# Designing a minibinder for Ostreococcus tRNA(adenine(34)) deaminase

The target was tRNA(adenine(34)) deaminase from Ostreococcus: MSRVSVVRAALAGARAWTRERARGRGPGARGRRSGATTRAVEGSSDGSGSSDESSDGSTASTASLDASRMRRALEIARFGGARGEVPIGAVIVENDTGRVVAACANACERDGDPTAHAELRAIRMGAETLGNWRHLRKTTMYVTLEPCAMCAGGILQARVGRVVYGAKNALLGADGSWVSVLRKSDAVDESAATTTRPHAFSPDLDVTGGVLAEETGALMKEFFRARRERPMGDAGRFEEKG

The starting binder was: MKEYIEDDIKVEDNGKRYIVKSEAAIMEYEEGEDPNEYELRLIPLNEDDIEAVERFMAKAFQLLDKLLEEKK

The predicted pose of the binder on its target:
Amino acid sequence: MSRVSVVRAALAGARAWTRERARGRGPGARGRRSGATTRAVEGSSDGSGSSDESSDGSTASTASLDASRMRRALEIARFGGARGEVPIGAVIVENDTGRVVAACANACERDGDPTAHAELRAIRMGAETLGNWRHLRKTTMYVTLEPCAMCAGGILQARVGRVVYGAKNALLGADGSWVSVLRKSDAVDESAATTTRPHAFSPDLDVTGGVLAEETGALMKEFFRARRERPMGDAGRFEEKG
Amino acid sequence: MKEYIEDDIKVEDNGKRYIVKSEAAIMEYEEGEDPNEYELRLIPLNEDDIEAVERFMAKAFQLLDKLLEEKK
Repeated sequence: MSRVSVVRAALAGARAWTRERARGRGPGARGRRSGATTRAVEGSSDGSGSSDESSDGSTASTASLDASRMRRALEIARFGGARGEVPIGAVIVENDTGRVVAACANACERDGDPTAHAELRAIRMGAETLGNWRHLRKTTMYVTLEPCAMCAGGILQARVGRVVYGAKNALLGADGSWVSVLRKSDAVDESAATTTRPHAFSPDLDVTGGVLAEETGALMKEFFRARRERPMGDAGRFEEKG
Repeated sequence: MKEYIEDDIKVEDNGKRYIVKSEAAIMEYEEGEDPNEYELRLIPLNEDDIEAVERFMAKAFQLLDKLLEEKK
């Protein structure tokens, strides 16, 4: 049977299949991962800053999971970039299960909507998948670039429990690069006019930056370099032979 | 080699390499020597429906996690 036939047969049965499988399978698995299966690394995680973090032996596991999930967001970013979007990707996972509830790229060009950022699209998809948007408080968002002020506000409003980002957004980032919206600045406001109170909905948002920052930053740099330097493509021009 | 079908998605399990397929896209996953190092590639098949590809990616990640956990 060809691959096409198998896929079509699966799609034809989708409704009946999903009814039987709505809950999914529990973990129950016991397979062995290659090699690096289990060394918990001792020591504090990021060592400070986070509210109640004082991780025990799971600090290295958290860093490993964060990197693994950032690679997923990175692949989504590449998908968007290949389609002409700024290559930013976002993934949202449930904290307790690791279940992925959203995976989105930017869609600003597709939608003609300058606010269609990966983070906001992922919040909407995640809320839909969860069936109760308040469950976003028990999720972590992985996004390849430091959120801008708009998305930082959206993350806080949605009560996302944790945000992990890759490269800094020097121009527009809202975790201190341009402004400090995503979390409080450590610097006490000296002018009082810029005093920032904790966000009413997300006063204790957990934020981690810099995960795979070199790789996620390189994707951004290459995208904008290619736009500046892309030749007209006399030889590599899109071929109309259809 | 194992093959699974779940939610209209076919999974081919070849040990360290997994191929997850739907009509929207194909996702290839290959484990490296370090569990933090793997290669992931998306091959979109539906050029007109970005959301279908995105929803596929979310489900494919769920299935990969389930399969990787079963290997433990």

Every structure and outcome here was predicted by computation, not measured in an assay.

## The binder's loops and the edges of the interface

The first candidate changed N to Y at binder position 14, and was predicted to bind more strongly than the starting design. Neither loop residue touched the target consistently, so although the pose shifted, contacts did not explain the gain. This became the baseline.

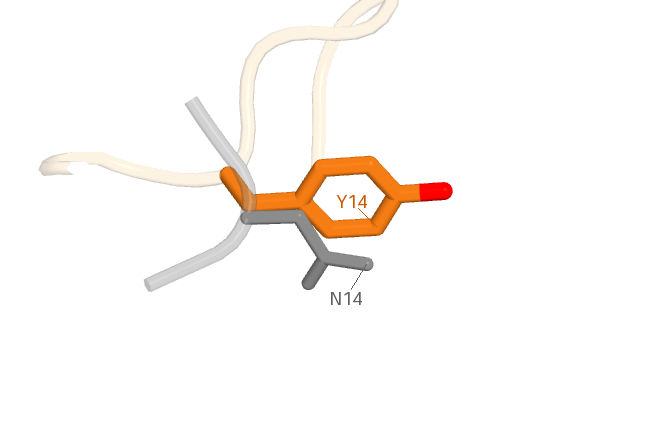
N to Y at position 14, with no target residue near enough to draw; close-ups show old side chains gray, new ones orange and target residues blue. Only one of the repeated predictions is pictured each time, with dashes for its possible hydrogen bonds; the discussion ignores those that don't recur across predictions.

Changing E to L at position 31 and E to D at 37 was expected to raise affinity. Loop position 31 stayed out of contact, while D37 formed a salt bridge with target R39 that the longer glutamate had not. The bridge may have helped, and both substitutions were kept.

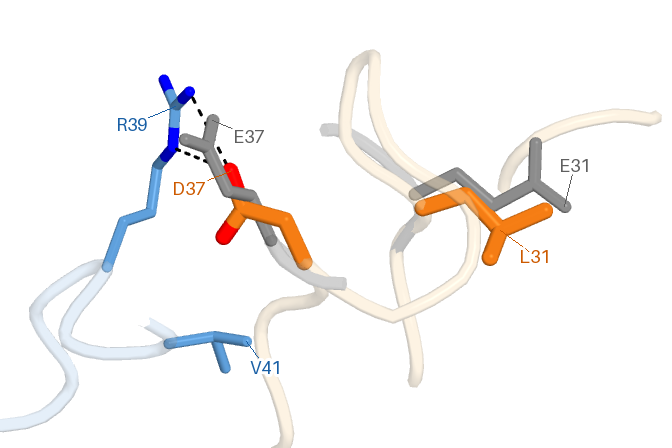
E to L at 31 and E to D at 37, with target R39 and V41.

With D to Y at position 37 and R to F at 55, modelled binding was worse than the baseline's. Y37 traded the salt bridge for packing on target R71, and helix position 55 moved from target M125 to W17. The new aromatic contacts apparently did not make up the difference.

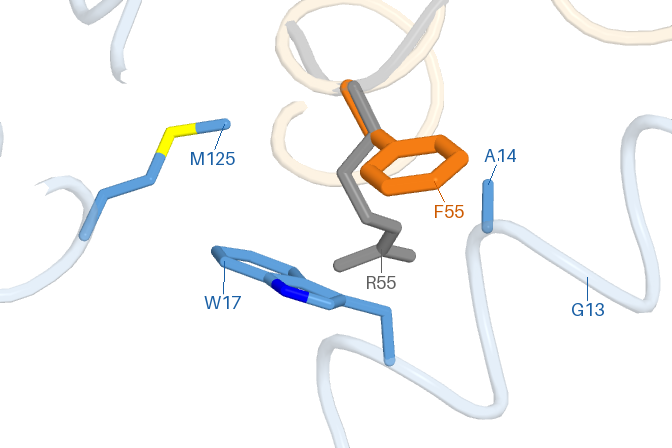
R to F at 55, with target W17 and M125.

## The strand and helix around target E75 and F79

The next candidate combined Y to F at position 14, L to H at 42, I to R at 50 and R to Q at 55. By the model's reckoning, it was a far weaker binder. F14 made no contact, H42 added a hydrogen bond to target E75, and Q55 only grazed target M125. R50 paired with target E85 but brought positive charge close to target R83, a plausible cost. Binder P44 also lost its contact with target F79.

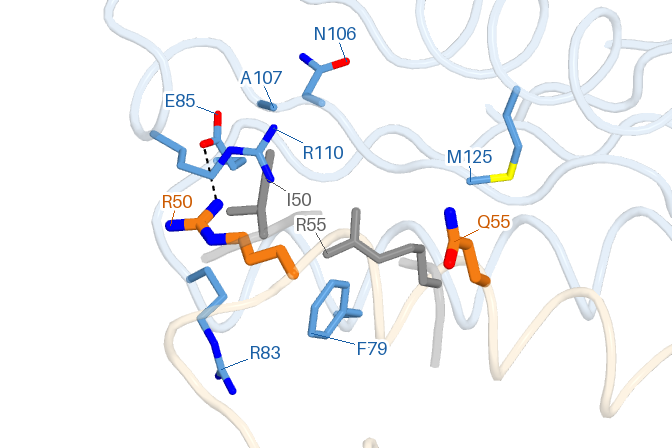
I to R at 50 and R to Q at 55, with target F79, R83, E85, R110 and M125.

Substituting Y to E at position 38, L to F at 40, R to M at 41 and L to P at 45 was expected to lower affinity sharply. No reliable complex emerged. In the baseline, Y38 had rested on target S68 and R71, and L40 on target R72 and E75, while the other two contributed little contact. Disturbing that loop and strand may have been responsible.

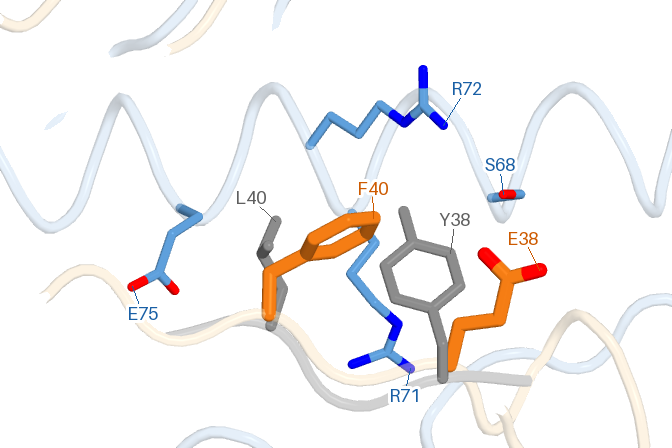
L to F at 40 and Y to E at 38, with target S68, R71, R72 and E75.

A candidate with Y to W at position 14 and F to Q at 61 bound far worse in the prediction. The model could not place it with confidence. Y14 had been out of contact, whereas helix residue F61 had lain against target R72 and V100, making the loss of its nonpolar ring the likelier cause.

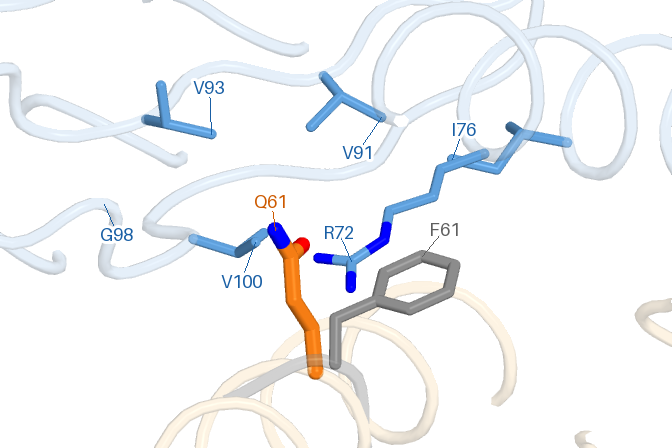
F to Q at 61, with target R72, I76 and V100.

E to D at position 51 with M to Y at 57 gave a stronger binder, by the model's reckoning. D51 preserved the salt bridges to target R110 and R121. M57 had packed on target E75 and I76; Y57 also reached R72 and A103 and hydrogen-bonded to the R72 backbone. A larger ring with a polar tip probably suited this site, though it was not tested alone. Both entered the baseline.

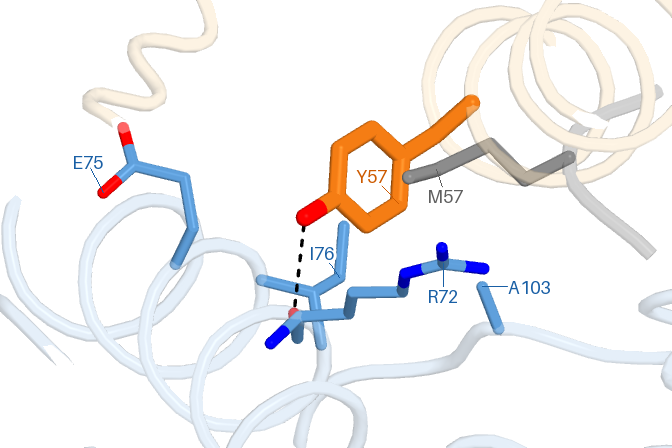
M to Y at 57, with target R72, E75, I76 and A103.

## The loop near target S68 and the helix near V100

N to G at position 36 was expected to leave affinity intact. The loop lost its hydrogen bonds to target S64 and R71, while binder A58 gained contact with target A102 in a shifted pose. The asparagine seemed dispensable, but the baseline stood.

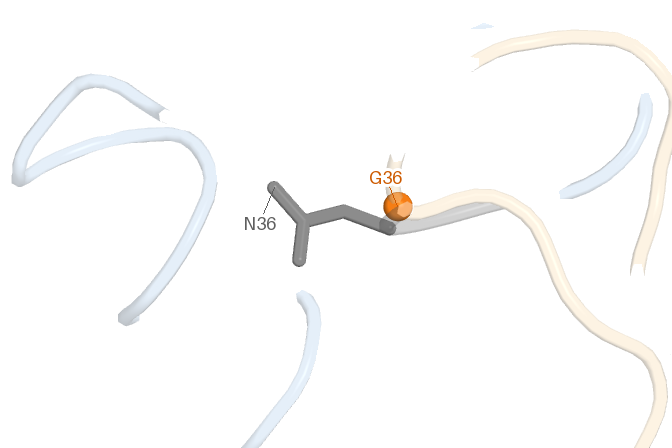
N to G at 36, with no target residue near enough to draw.

Modelled binding was far worse after D to N at position 37, A to G at 58, F to Y at 61 and E to D at 69. Positions 37 and 69 had no lasting contacts before or after, and 58 only brushed the target. Y61 kept target R72 but lost V100. Its hydroxyl may have suited that nonpolar spot poorly, or glycine may have loosened the helix.

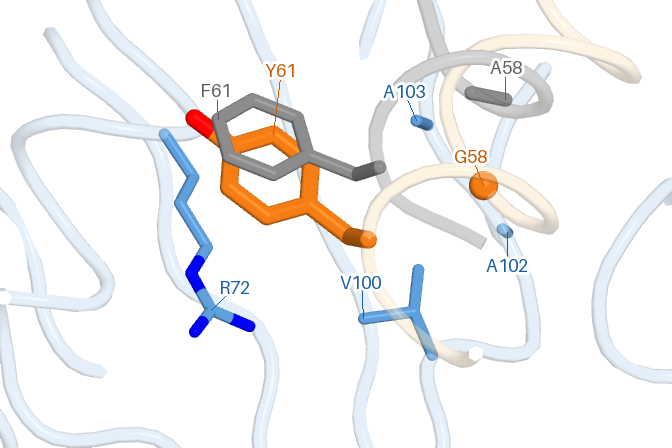
F to Y at 61 and A to G at 58, with target R72, V100, A102 and A103.

The candidate with E to T at position 39 was computed to be about as good a binder as the baseline. This strand position lost its packing on target R32, which apparently mattered little. The substitution was not kept.

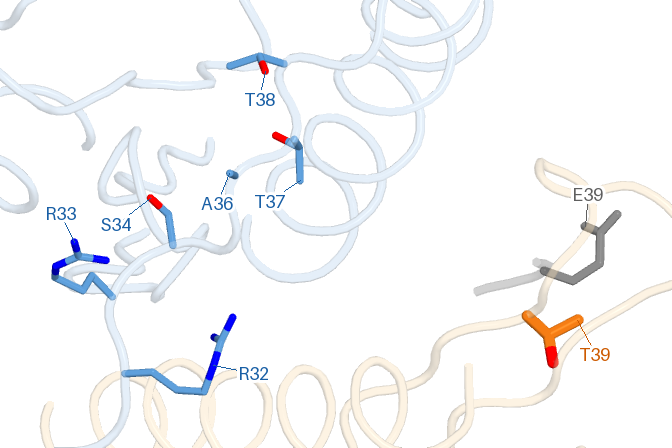
E to T at 39, with target R32 and R33.

Together, Y to D at position 38, L to A at 42, I to L at 50 and E to V at 54 were expected to reduce affinity greatly. No dependable pose remained. Y38 had contacted target S68 and R71, and L42 and I50 had both covered target F79. E54 had bonded to target R121 and the A105 backbone, which a valine side chain cannot do. Any of these changes could have contributed.

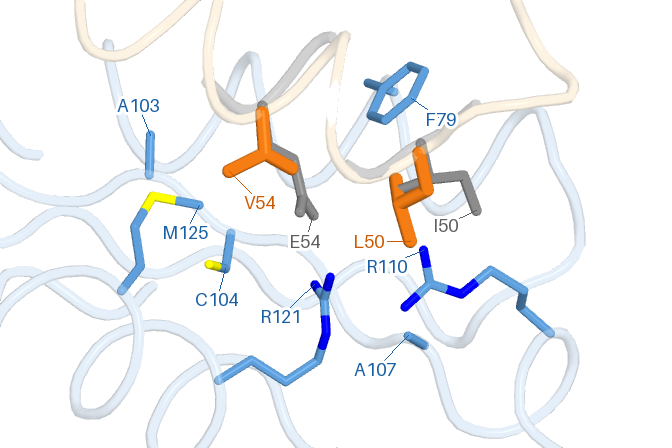
E to V at 54 and I to L at 50, with target F79, A103, R110 and R121.

## The binder's sheet and helix face

With E to L at position 28 and L to I at 40, predicted binding matched the baseline's. I40 retained leucine's contacts with target R72 and E75. Strand residue L28 met target A14 and W17, a nonpolar patch the glutamate had not engaged, but without a clear benefit. The baseline stayed.

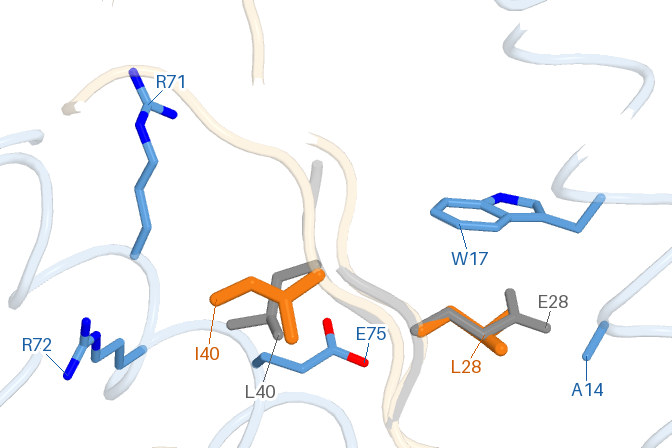
L to I at 40 and E to L at 28, with target A14, W17, R72 and E75.

By the model's reckoning, L to E at position 31 with F to W at 61 bound about as well as the baseline. Position 31 remained out of contact, and W61 covered target R72 and V100 as phenylalanine had, though binder L40 and Y57 lost some packing. Neither substitution was adopted.

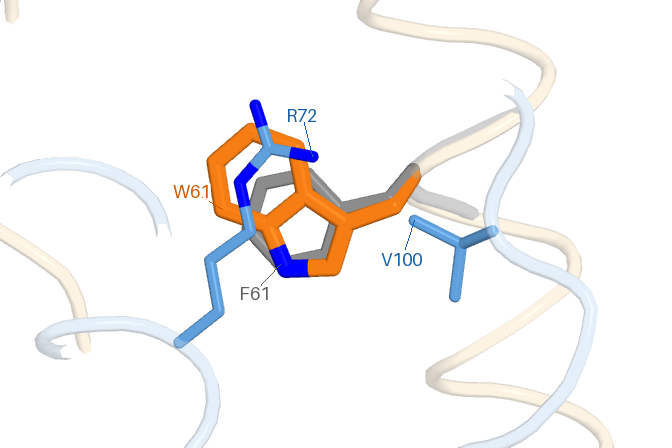
F to W at 61, with target R72 and V100.

Pairing F to W at position 61 with K to E at 72 was also expected to preserve affinity. The binder's terminal residue had no stable contact either way. The pose differed, yet W61 again met target R72 and V100, suggesting room for a bigger aromatic. The baseline held.

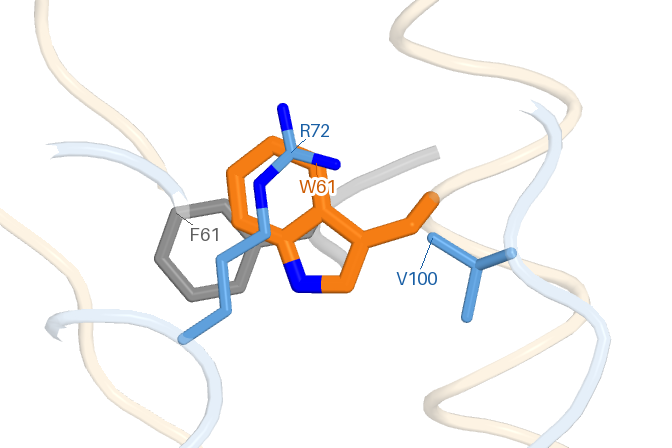
F to W at 61 in this candidate, with target R72 and V100.

The next candidate carried E to D at position 30, D to E at 34, E to R at 39 and D to G at 51. It bound about equally well in the prediction. Positions 30 and 39 let go of target R32, 34 stayed clear, and G51 gave up the bridges to target R110 and R121. These contacts seemed optional, though a different pose clouded the comparison. Nothing was carried forward.

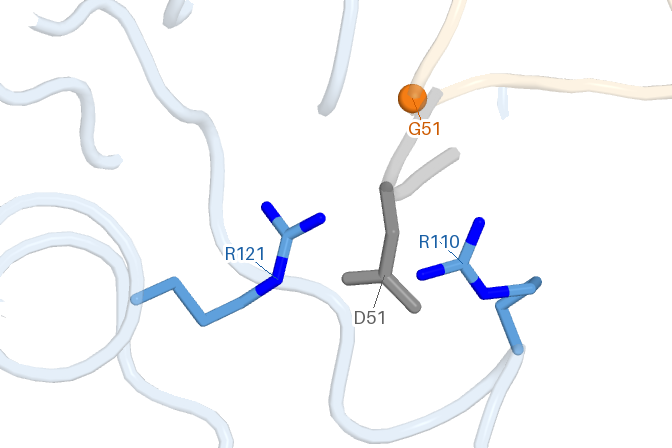
D to G at 51, with target R110 and R121.

E to L at position 28, N to G at 36, Y to Q at 38 and L to I at 40 made a stronger predicted binder. L28 again met target A14 and W17, G36 kept the backbone hydrogen bond to target R71, and I40 added packing on R71. Q38 hydrogen-bonded to target S68, giving up tyrosine's contact with R71. Binder E12, Y14 and R17 also gained contacts along the target's first helix.

Only Q38 was new, as the others had been neutral in earlier candidates. The gain could have come from glutamine or from the combination, and all four joined the baseline.

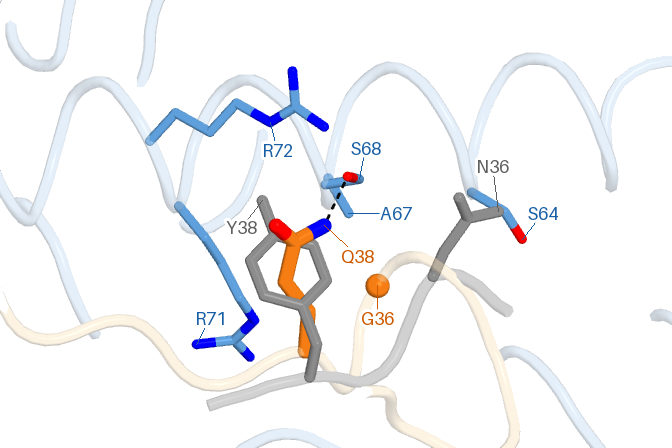
N to G at 36 and Y to Q at 38, with target S64, S68 and R71.

E to V at position 54 with F to G at 61 was expected to cut affinity severely. The model found no convincing pose. The pair removed both the carboxylate that bonded to target R121 and A105 and the ring against target R72 and V100, so their effects could not be separated.

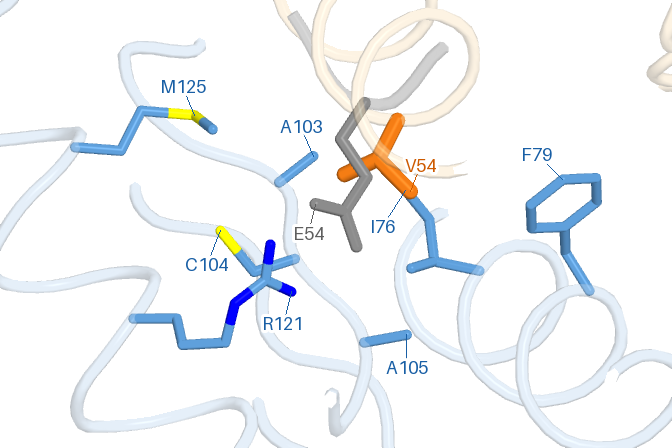
E to V at 54, with target A103, C104, A105 and R121.

With D to K at position 37 and I to Y at 50, computed binding was about level with the baseline. K37 lost a salt bridge, by then with target R33. Y50 kept isoleucine's contacts with target F79, R83 and R110, reached A107 and hydrogen-bonded to E85. Gain and loss may have cancelled, and neither substitution was kept.

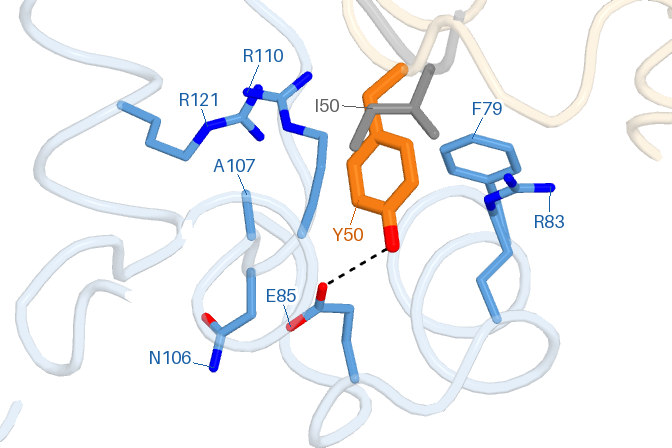
D to K at 37 and I to Y at 50, with target F79, R83, E85 and R110.

## The whole interface

The best design, predicted to bind far better than the start and with a confidently modelled interface, was: MKEYIEDDIKVEDYGKRYIVKSEAAIMLYELGEDPGDQEIRLIPLNEDDIDAVERFYAKAFQLLDKLLEEKK

It carried Y14, L28, L31, G36, D37, Q38, I40, D51 and Y57.

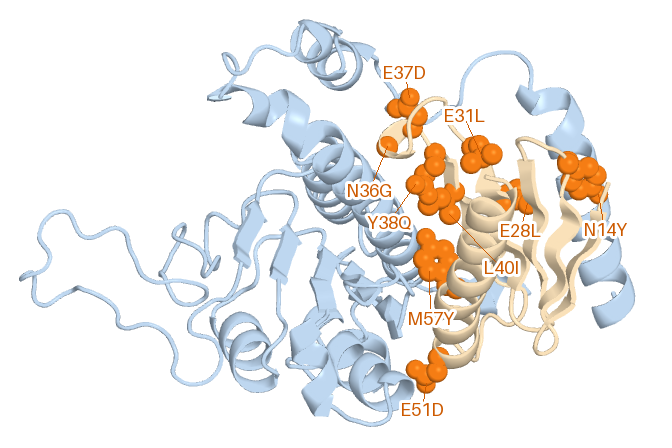
The final complex, target pale blue and binder pale orange, with side chains that differ from the start as orange spheres.

The predictions favored a nonpolar core over target R72, E75, I76, F79 and V100. On the binder, that meant leucine or isoleucine at 40, L42, isoleucine or tyrosine at 50, Y57, and phenylalanine or tryptophan at 61. Around it, acidic E47, E54 and D65 faced target R83, R121 and R72, respectively. Neutral, hydrogen-bonding Q38 met target S68, and L28 extended the interface onto the target's first helix. Positions 36, 39 and 51 looked tolerant.

The predictions argued against glutamine, glycine or tyrosine at binder position 61, valine at 54, an acid at 38 and arginine at 50. Each appeared only alongside other substitutions, so these are cautions rather than isolated effects.